Side-chain requirements of a minibinder against a DNA-binding helix-turn-helix protein

The site on this DNA-binding helix-turn-helix protein poses a problem of mixed chemistry. Its helices and loops present aromatic and aliphatic side chains among charged ones, so a binder must cover nonpolar surface without stripping water from charges that it leaves unpaired.

The target sequence, which may represent one domain of the protein, is: MKQEKLDALKVELFKKKISYKKLAFYIGVSVNTINKRMNGRGEFDCAEATLISDLLGLDVNKRVEFFLSK

The starting design is a 77-residue minibinder: SEQERRRREMIAGMTPRQLENYKRTLKRVIATYEREQRAQGRAGSRNFESEDEEFMAKMAERAKTAKETLEEVERAQ

A model of the two together, with the target as the first chain:
């Protein structure tokens, strides 16, 4: 379940041509932290989720789907 | 703006621990941007090429918003 949401997030990043380097830079973490998050290690906090949603231009439905649902 | 209103409501609903985590993230965003801005004047230190102008503009806007948000959070405490 959680990995399925992470995979969908990876697809969005790929579609927008946002590398893990750019994502890490945008939210102020290391690239290693992004790798851990994308492999299910740890979680994005509320602020990070908000920043990512803004970066990707996610509508309300996708934001809820990726970050707010179980 | 609508975005600013939603941000204020989110801050007002945060616990003290959530506020501290939010401040930490905002400070990271600001520090990361300022470091990259300094690196842009030194070719060998740049993380992004000049062709990423649109991304760097988005970073600048986010850093400005992060500074404003940090001030709001600190005033709310």
């Amino acid at each position: 379940m959680k990995q399925e949401k992470l995979d969908a997030l990876k697809v969005e990043l790929f579609k927008k041509k946002i590398s893990y380097k750019k994502l890490a830079f945008y939210i102020g973490v290391s690239v290693n932290t992004i790798n851990k998050r994308m492999n299910g290690r740890g979680e994005f906090d509320c602020a990070e989720a908000t920043l990512i949603s803004d970066l990707l231009g996610l509508d309300v439905n996708k934001r809820v789907e990726f970050f707010l649902s179980k | 703006s609508e975005q600013e209103r939603r941000r204020r409501e989110m801050i007002a609903g945060m616990t003290p621990r959530q506020l501290e985590n939010y401040k930490r993230t905002l400070k990271r965003v600001i520090a990361t941007y300022e470091r990259e801005q300094r690196a842009q004047g030194r070719a060998g230190s740049r993380n992004f090429e000049s062709e990423d102008e649109e991304f760097m503009a988005k970073m600048a806007e986010r850093a400005k918003t992060a500074k404003e948000t940090l001030e709001e959070v600190e005033r709310a405490q």

No binding measurements enter this account, and every structure and effect is predicted. The starting design cannot be placed on the target with confidence. Each trial edits the incumbent, meaning the best design so far, and is compared with it. Edits always refer to binder positions.

Trial 1 combines K58D and M59I, a probable large improvement in binding. The design now has a defined pose, in which I59 of binder helix 3 rests against target F25 and binder D58 grazes target Y26. A branched aliphatic group plausibly suits the phenyl ring, and the charge reversal may also help, but this trial does not separate the two. Both edits pass into the new incumbent.

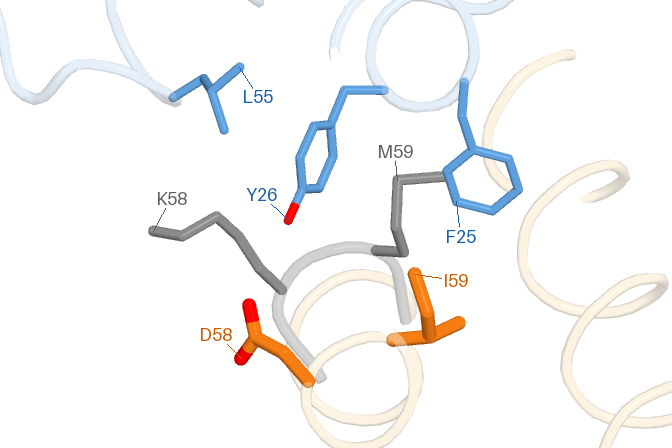
K58D and M59I with target F25, Y26 and L55, showing old side chains in gray, new ones in orange and target residues in blue. Only one of the repeated predictions is pictured each time, with dashes for its possible hydrogen bonds; the text follows the consensus of the predictions, so the two can differ.

When introduced in trial 2, V29Y is predicted to impair binding severely. The valine in binder helix 2 lies against target I27, whereas the tyrosine meets target F25 and Y26. Binder R28 gains a salt bridge to target E48, but binder M10 leaves target R63, and binder M14 and Q18 leave target C46. The larger ring may tilt the binder away from that end of the site. V29 stays.

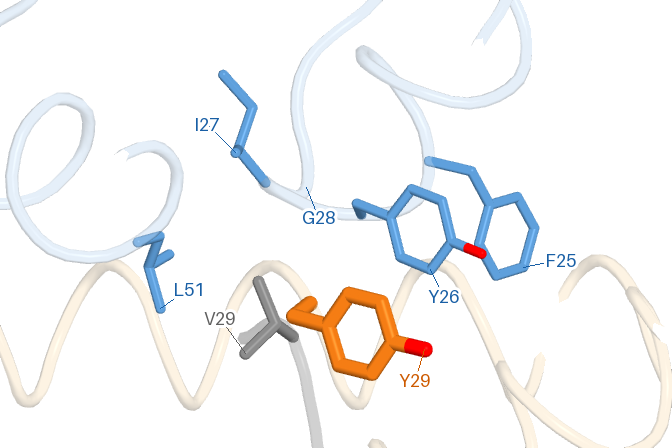
V29Y with target F25, Y26, I27, G28 and L51.

Trial 3 enters F48Y and F55Y, with a computed effect that is strongly unfavorable for binding. In the binder, loop residue F48 covers target K21 and F25, and helix 3 residue F55 covers target K22, F25 and Y26. As tyrosines, the first has no stable partner and the second keeps only K22, while distant contacts with target C46 and R63 also lapse. The cost of burying a hydroxyl at either position could explain this. Both phenylalanines remain.

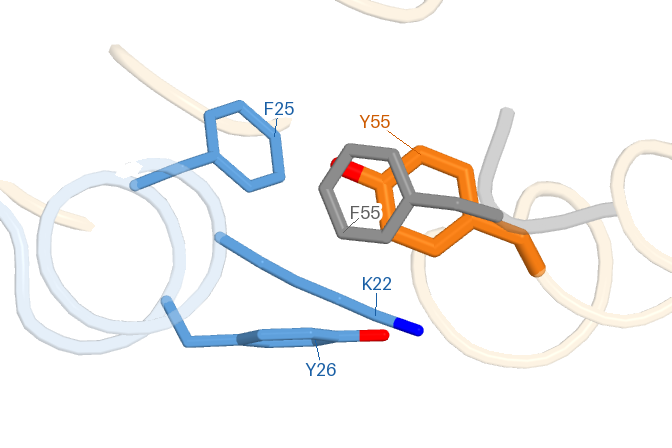
F55Y with target K22, F25 and Y26.

With D58N installed in trial 4, the design is expected to be an inferior binder. Aspartate and asparagine both just brush target Y26, so the contacts do not explain the difference. Their similar shapes suggest that the negative charge matters, and D58 is retained.

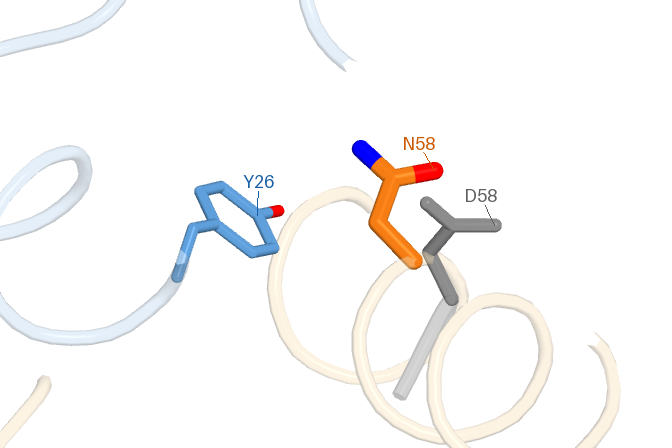
D58N with target Y26.

For M10W, in trial 5, the predicted binding outlook is positive. The methionine in binder helix 1 contacts target T50 and R63, and tryptophan keeps both while extending to target S53 and D54. A broad indole ring can lie against the carbon atoms of polar side chains and pairs well with arginine, which probably suits this patch. W10 joins the incumbent.

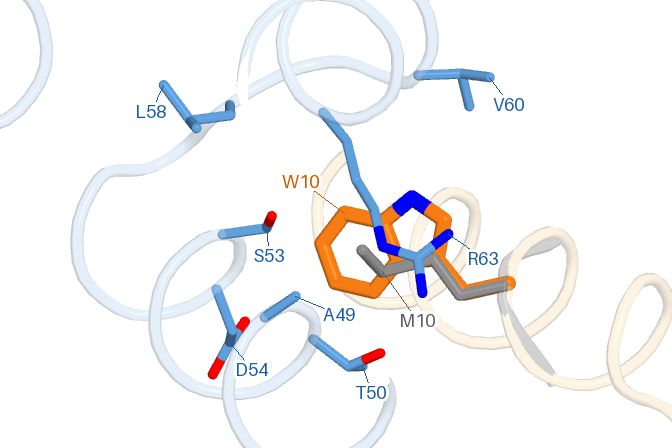
M10W with surrounding target residues, including T50, S53, D54 and R63.

Trial 6 pairs W10D with F55D, a probable impairment of binding. Binder D10 keeps target T50 and forms a salt bridge with target R63, but gives up S53 and D54. Binder D55 loses both target rings, F25 and Y26, and hardly reaches K22. Binder Q3 and R6 also lose their hydrogen bonds. The new ion pair apparently cannot repay these combined losses, and neither edit is kept.

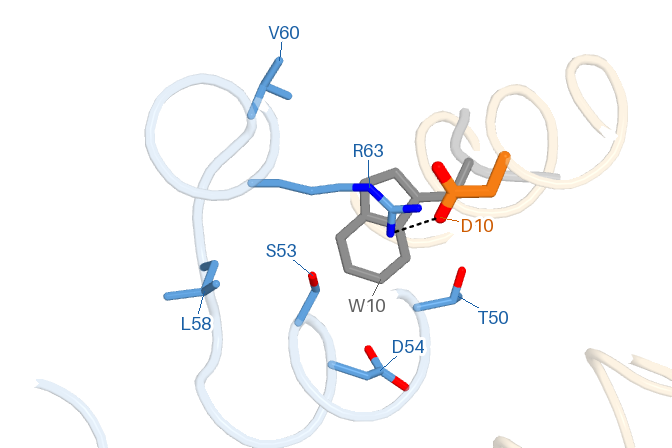
W10D with target T50, S53, D54, L58, V60 and R63.

When introduced in trial 7, R6G impairs modelled binding. The arginine hydrogen-bonds to the backbone of target G57 and lies along target L58 and D59, whereas glycine only skims target V60 and R63. Binder W10 also trades target S53 and D54 for F67 and L68. This suggests that R6, which stays, both holds the target loop and helps position binder helix 1.

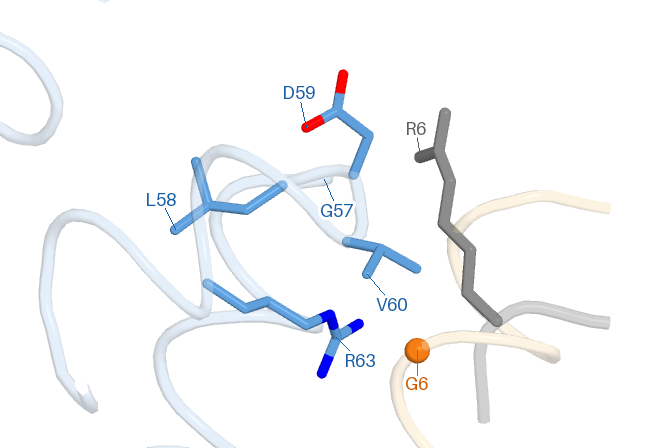
R6G with target G57, L58, D59, V60 and R63.

Trial 8 enters Y33R, and the predicted effect on binding is strongly unfavorable. In binder helix 2, both residues contact target F25 and Y26 and hydrogen-bond to the Y26 backbone. Nearby, binder M56 and I59 gain contacts with those rings, while the incumbent's hydrogen bond from binder D58 to target Y26 disappears. These changes do not readily explain so large an effect, though placing a charge against a nonpolar patch may be costly. The incumbent stands.

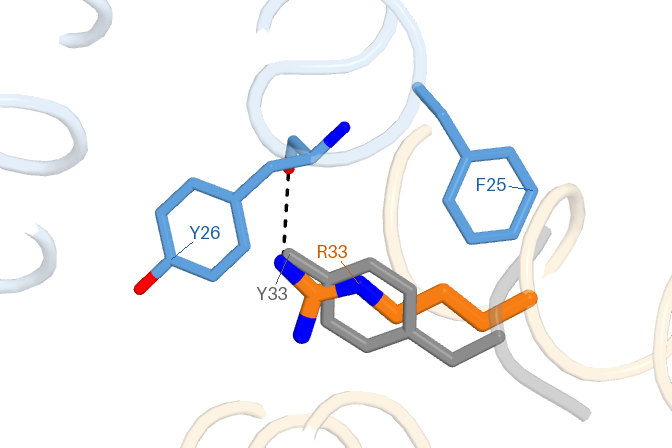
Y33R with target F25 and Y26.

With Q3M and R7P installed in trial 9, the design is predicted to bind less well. Binder Q3 hydrogen-bonds to target D54 and binder R7 forms a salt bridge with it, but neither replacement makes a lasting contact. Binder R6 also releases the target loop at G57 to D59. Losing the polar partners of D54, distorting helix 1 with proline, or both could be responsible. The pair is discarded.

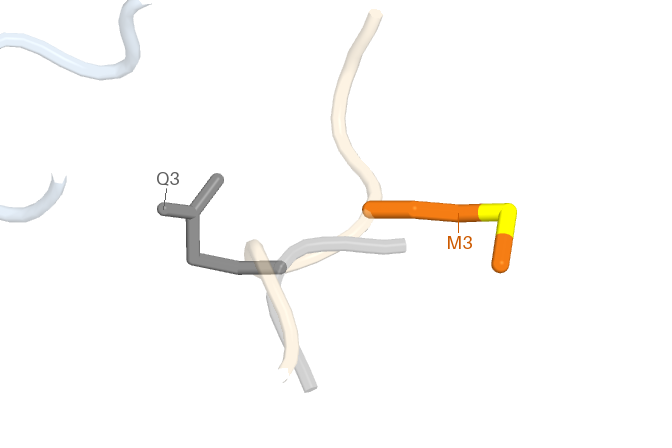
Q3M, with the old binder laid onto the new pose and no target residue near enough to draw.

For M14Q with F48K, in trial 10, the computed binding outlook is strongly negative. Binder M14 sits against target C46 and T50, and binder F48 against target K21 and F25. Neither polar replacement stays in contact, and the pose shifts, breaking the hydrogen bonds of binder Q3 and R6. These nonpolar loop residues may anchor separate parts of the interface, although their individual shares are unresolved. Both are retained.

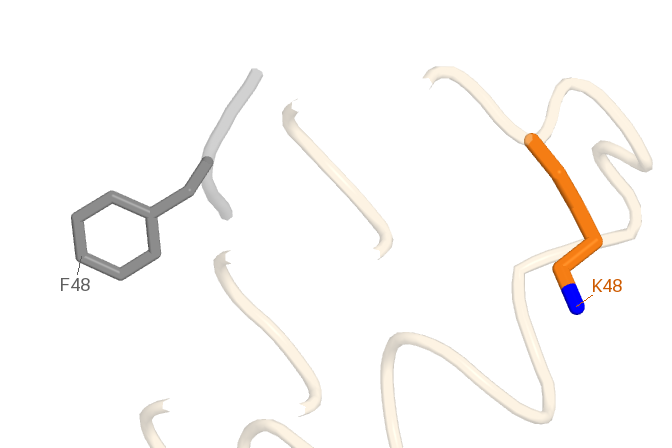
F48K, with the old binder superimposed on the new pose and no target residue within drawing range.

Trial 11 combines W10E and F55E, a probable large impairment of binding. Binder E10 exchanges the broad coverage of tryptophan for a hydrogen bond to target T50 and a salt bridge to target R63, while binder E55 disengages from target K22, F25 and Y26. Binder R28 gains polar contacts as Q3 and R6 lose theirs. Like the aspartates, the glutamates together seem a poor substitute for aromatic packing, and they are dropped.

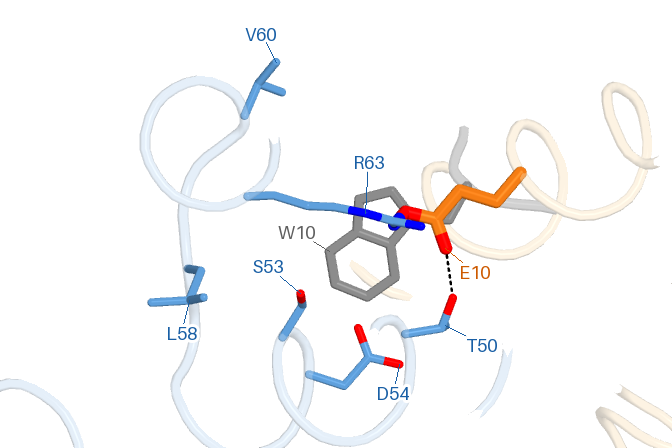
W10E with target T50, S53, D54, L58, V60 and R63.

When introduced together in trial 12, N21R and I59M are predicted to impair binding. Binder N21 only brushes target D45 and A47, whereas arginine forms a salt bridge with D45. The restored methionine touches target Y26 as well as the F25 that isoleucine covers. These added contacts leave the outcome unexplained, although ordering longer, more flexible side chains may carry a cost. N21 and I59 stay.

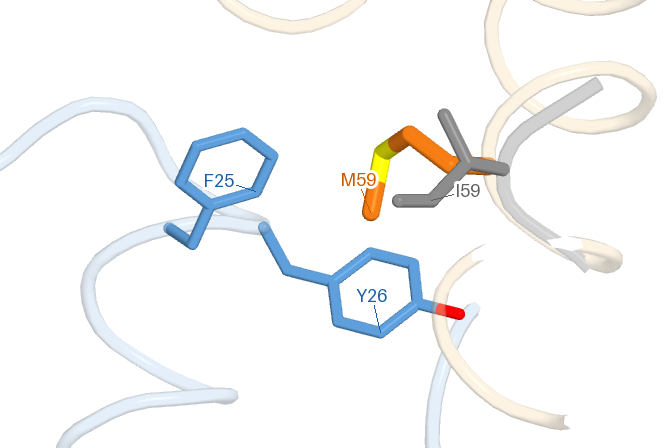
I59M with target F25 and Y26.

Trial 13 enters T65I and E68R, with a computed effect favorable for binding. Neither original residue in binder helix 3 engages the target consistently. Afterward, I65 just reaches target D54 and R68 still has no stable partner, so direct contact explains little. A steadier helix or a better charge match to the target's acidic residues is possible. Both edits enter the incumbent.

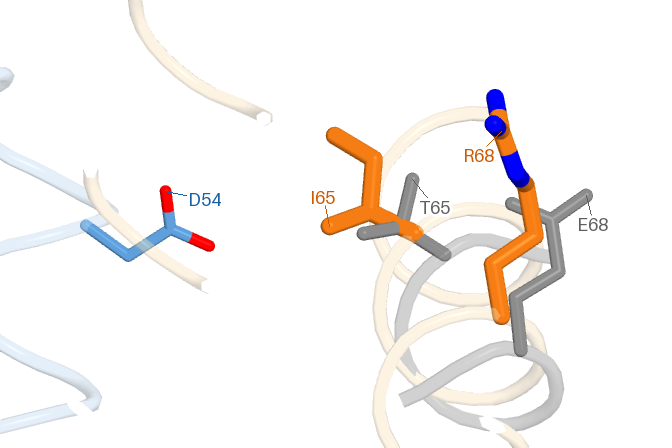
T65I and E68R with target D54.

With Y33L installed in trial 14, the design is expected to be a weaker binder. Leucine preserves the contacts with target F25 and Y26 but cannot make the tyrosine's hydrogen bond to the Y26 backbone. Since arginine keeps that bond and still fares poorly, the position probably benefits from an uncharged ring and a hydrogen-bond donor together. Y33 remains.

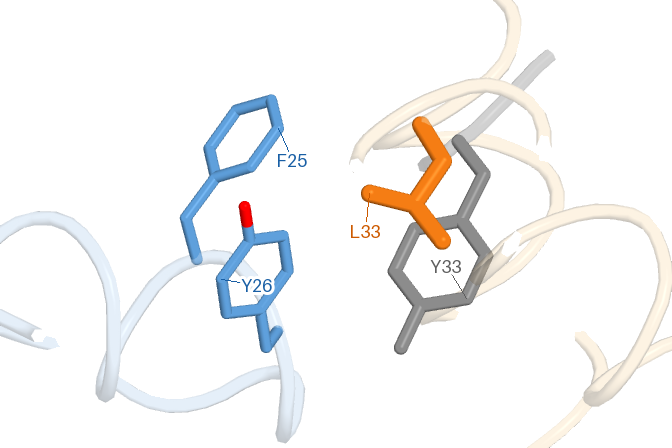
Y33L with target F25 and Y26.

For W10A with I65H, in trial 15, the predicted binding outlook is negative. Alanine retains only marginal contact with target T50 and R63 and none with S53 or D54, and histidine loses the light touch of isoleucine on target D54. Binder N21 gains a hydrogen bond to target D45. Removing the indole is the larger structural change, but either edit could contribute, and neither is adopted.

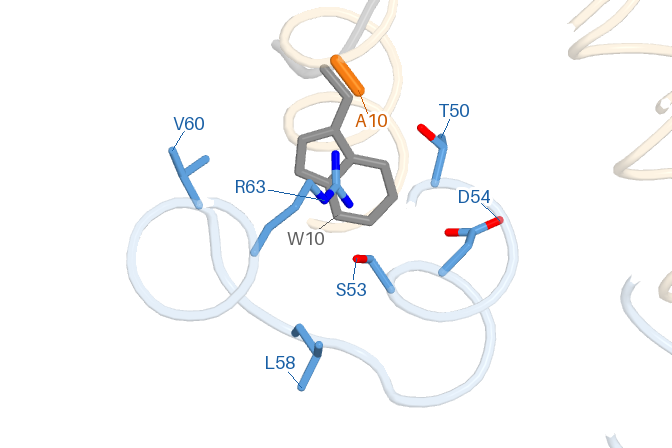
W10A with target T50, S53, D54, L58, V60 and R63.

Trial 16 pairs Y33L with A66L, a probable impairment of binding. Binder L33 keeps target F25 but loses both the packing and the hydrogen bond at target Y26. Binder L66 grazes target L51, where alanine has no regular contact, and binder R62 gains a salt bridge to target D54. These additions apparently fail to make up for the tyrosine, and the incumbent is unchanged.

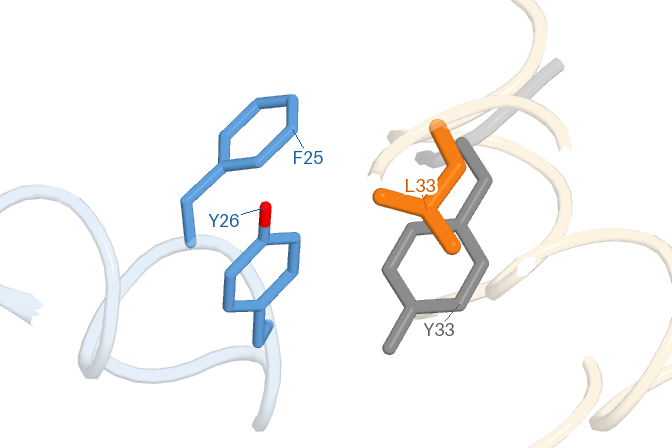
Y33L in trial 16, with target F25 and Y26.

The best design overall is that of trial 13, carrying M10W, K58D, M59I, T65I and E68R. It has a confidently modelled interface and is predicted to be a far better binder than the starting design.

Its sequence is: SEQERRRREWIAGMTPRQLENYKRTLKRVIATYEREQRAQGRAGSRNFESEDEEFMADIAERAKIAKRTLEEVERAQ

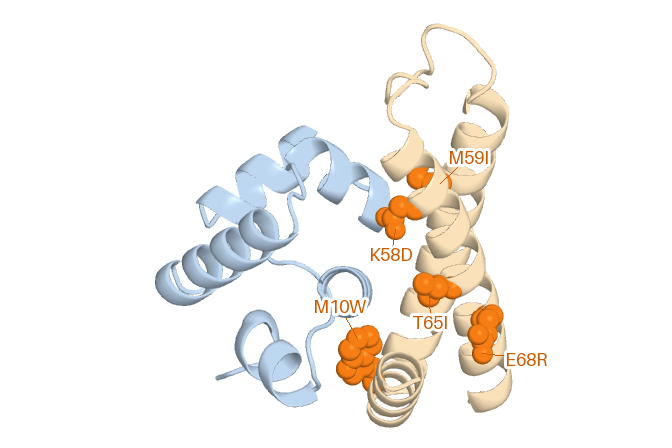
The whole final complex, with the target pale blue, the binder pale orange and side chains that differ from the start as orange spheres.

The predictions favor a binder that surrounds target F25 and Y26 with aromatic and aliphatic side chains. Here these are phenylalanines at binder positions 48 and 55, isoleucine at 59 and a tyrosine at 33 that also bonds to the target backbone, flanked by aspartate at 58 and a compact valine at 29. Across the site, they favor tryptophan at binder position 10 over target T50, S53, D54 and R63, and arginine at 6 along the target loop. Binder Q3 and R7 supply polar partners for target D54, and binder M14 covers target C46. Binder I65 and R68 are favored as a pair despite little contact. Only positions 6, 10, 29, 33 and 58 are tested singly, so the other preferences are less certain.

The predictions disfavor charged replacements for the binder's interface aromatics, hydroxyls added at 48 and 55 together, a bulky ring at 29, leucine at 33, and the glycine or proline edits tried in helix 1. They also argue against giving up broad packing to gain a salt bridge.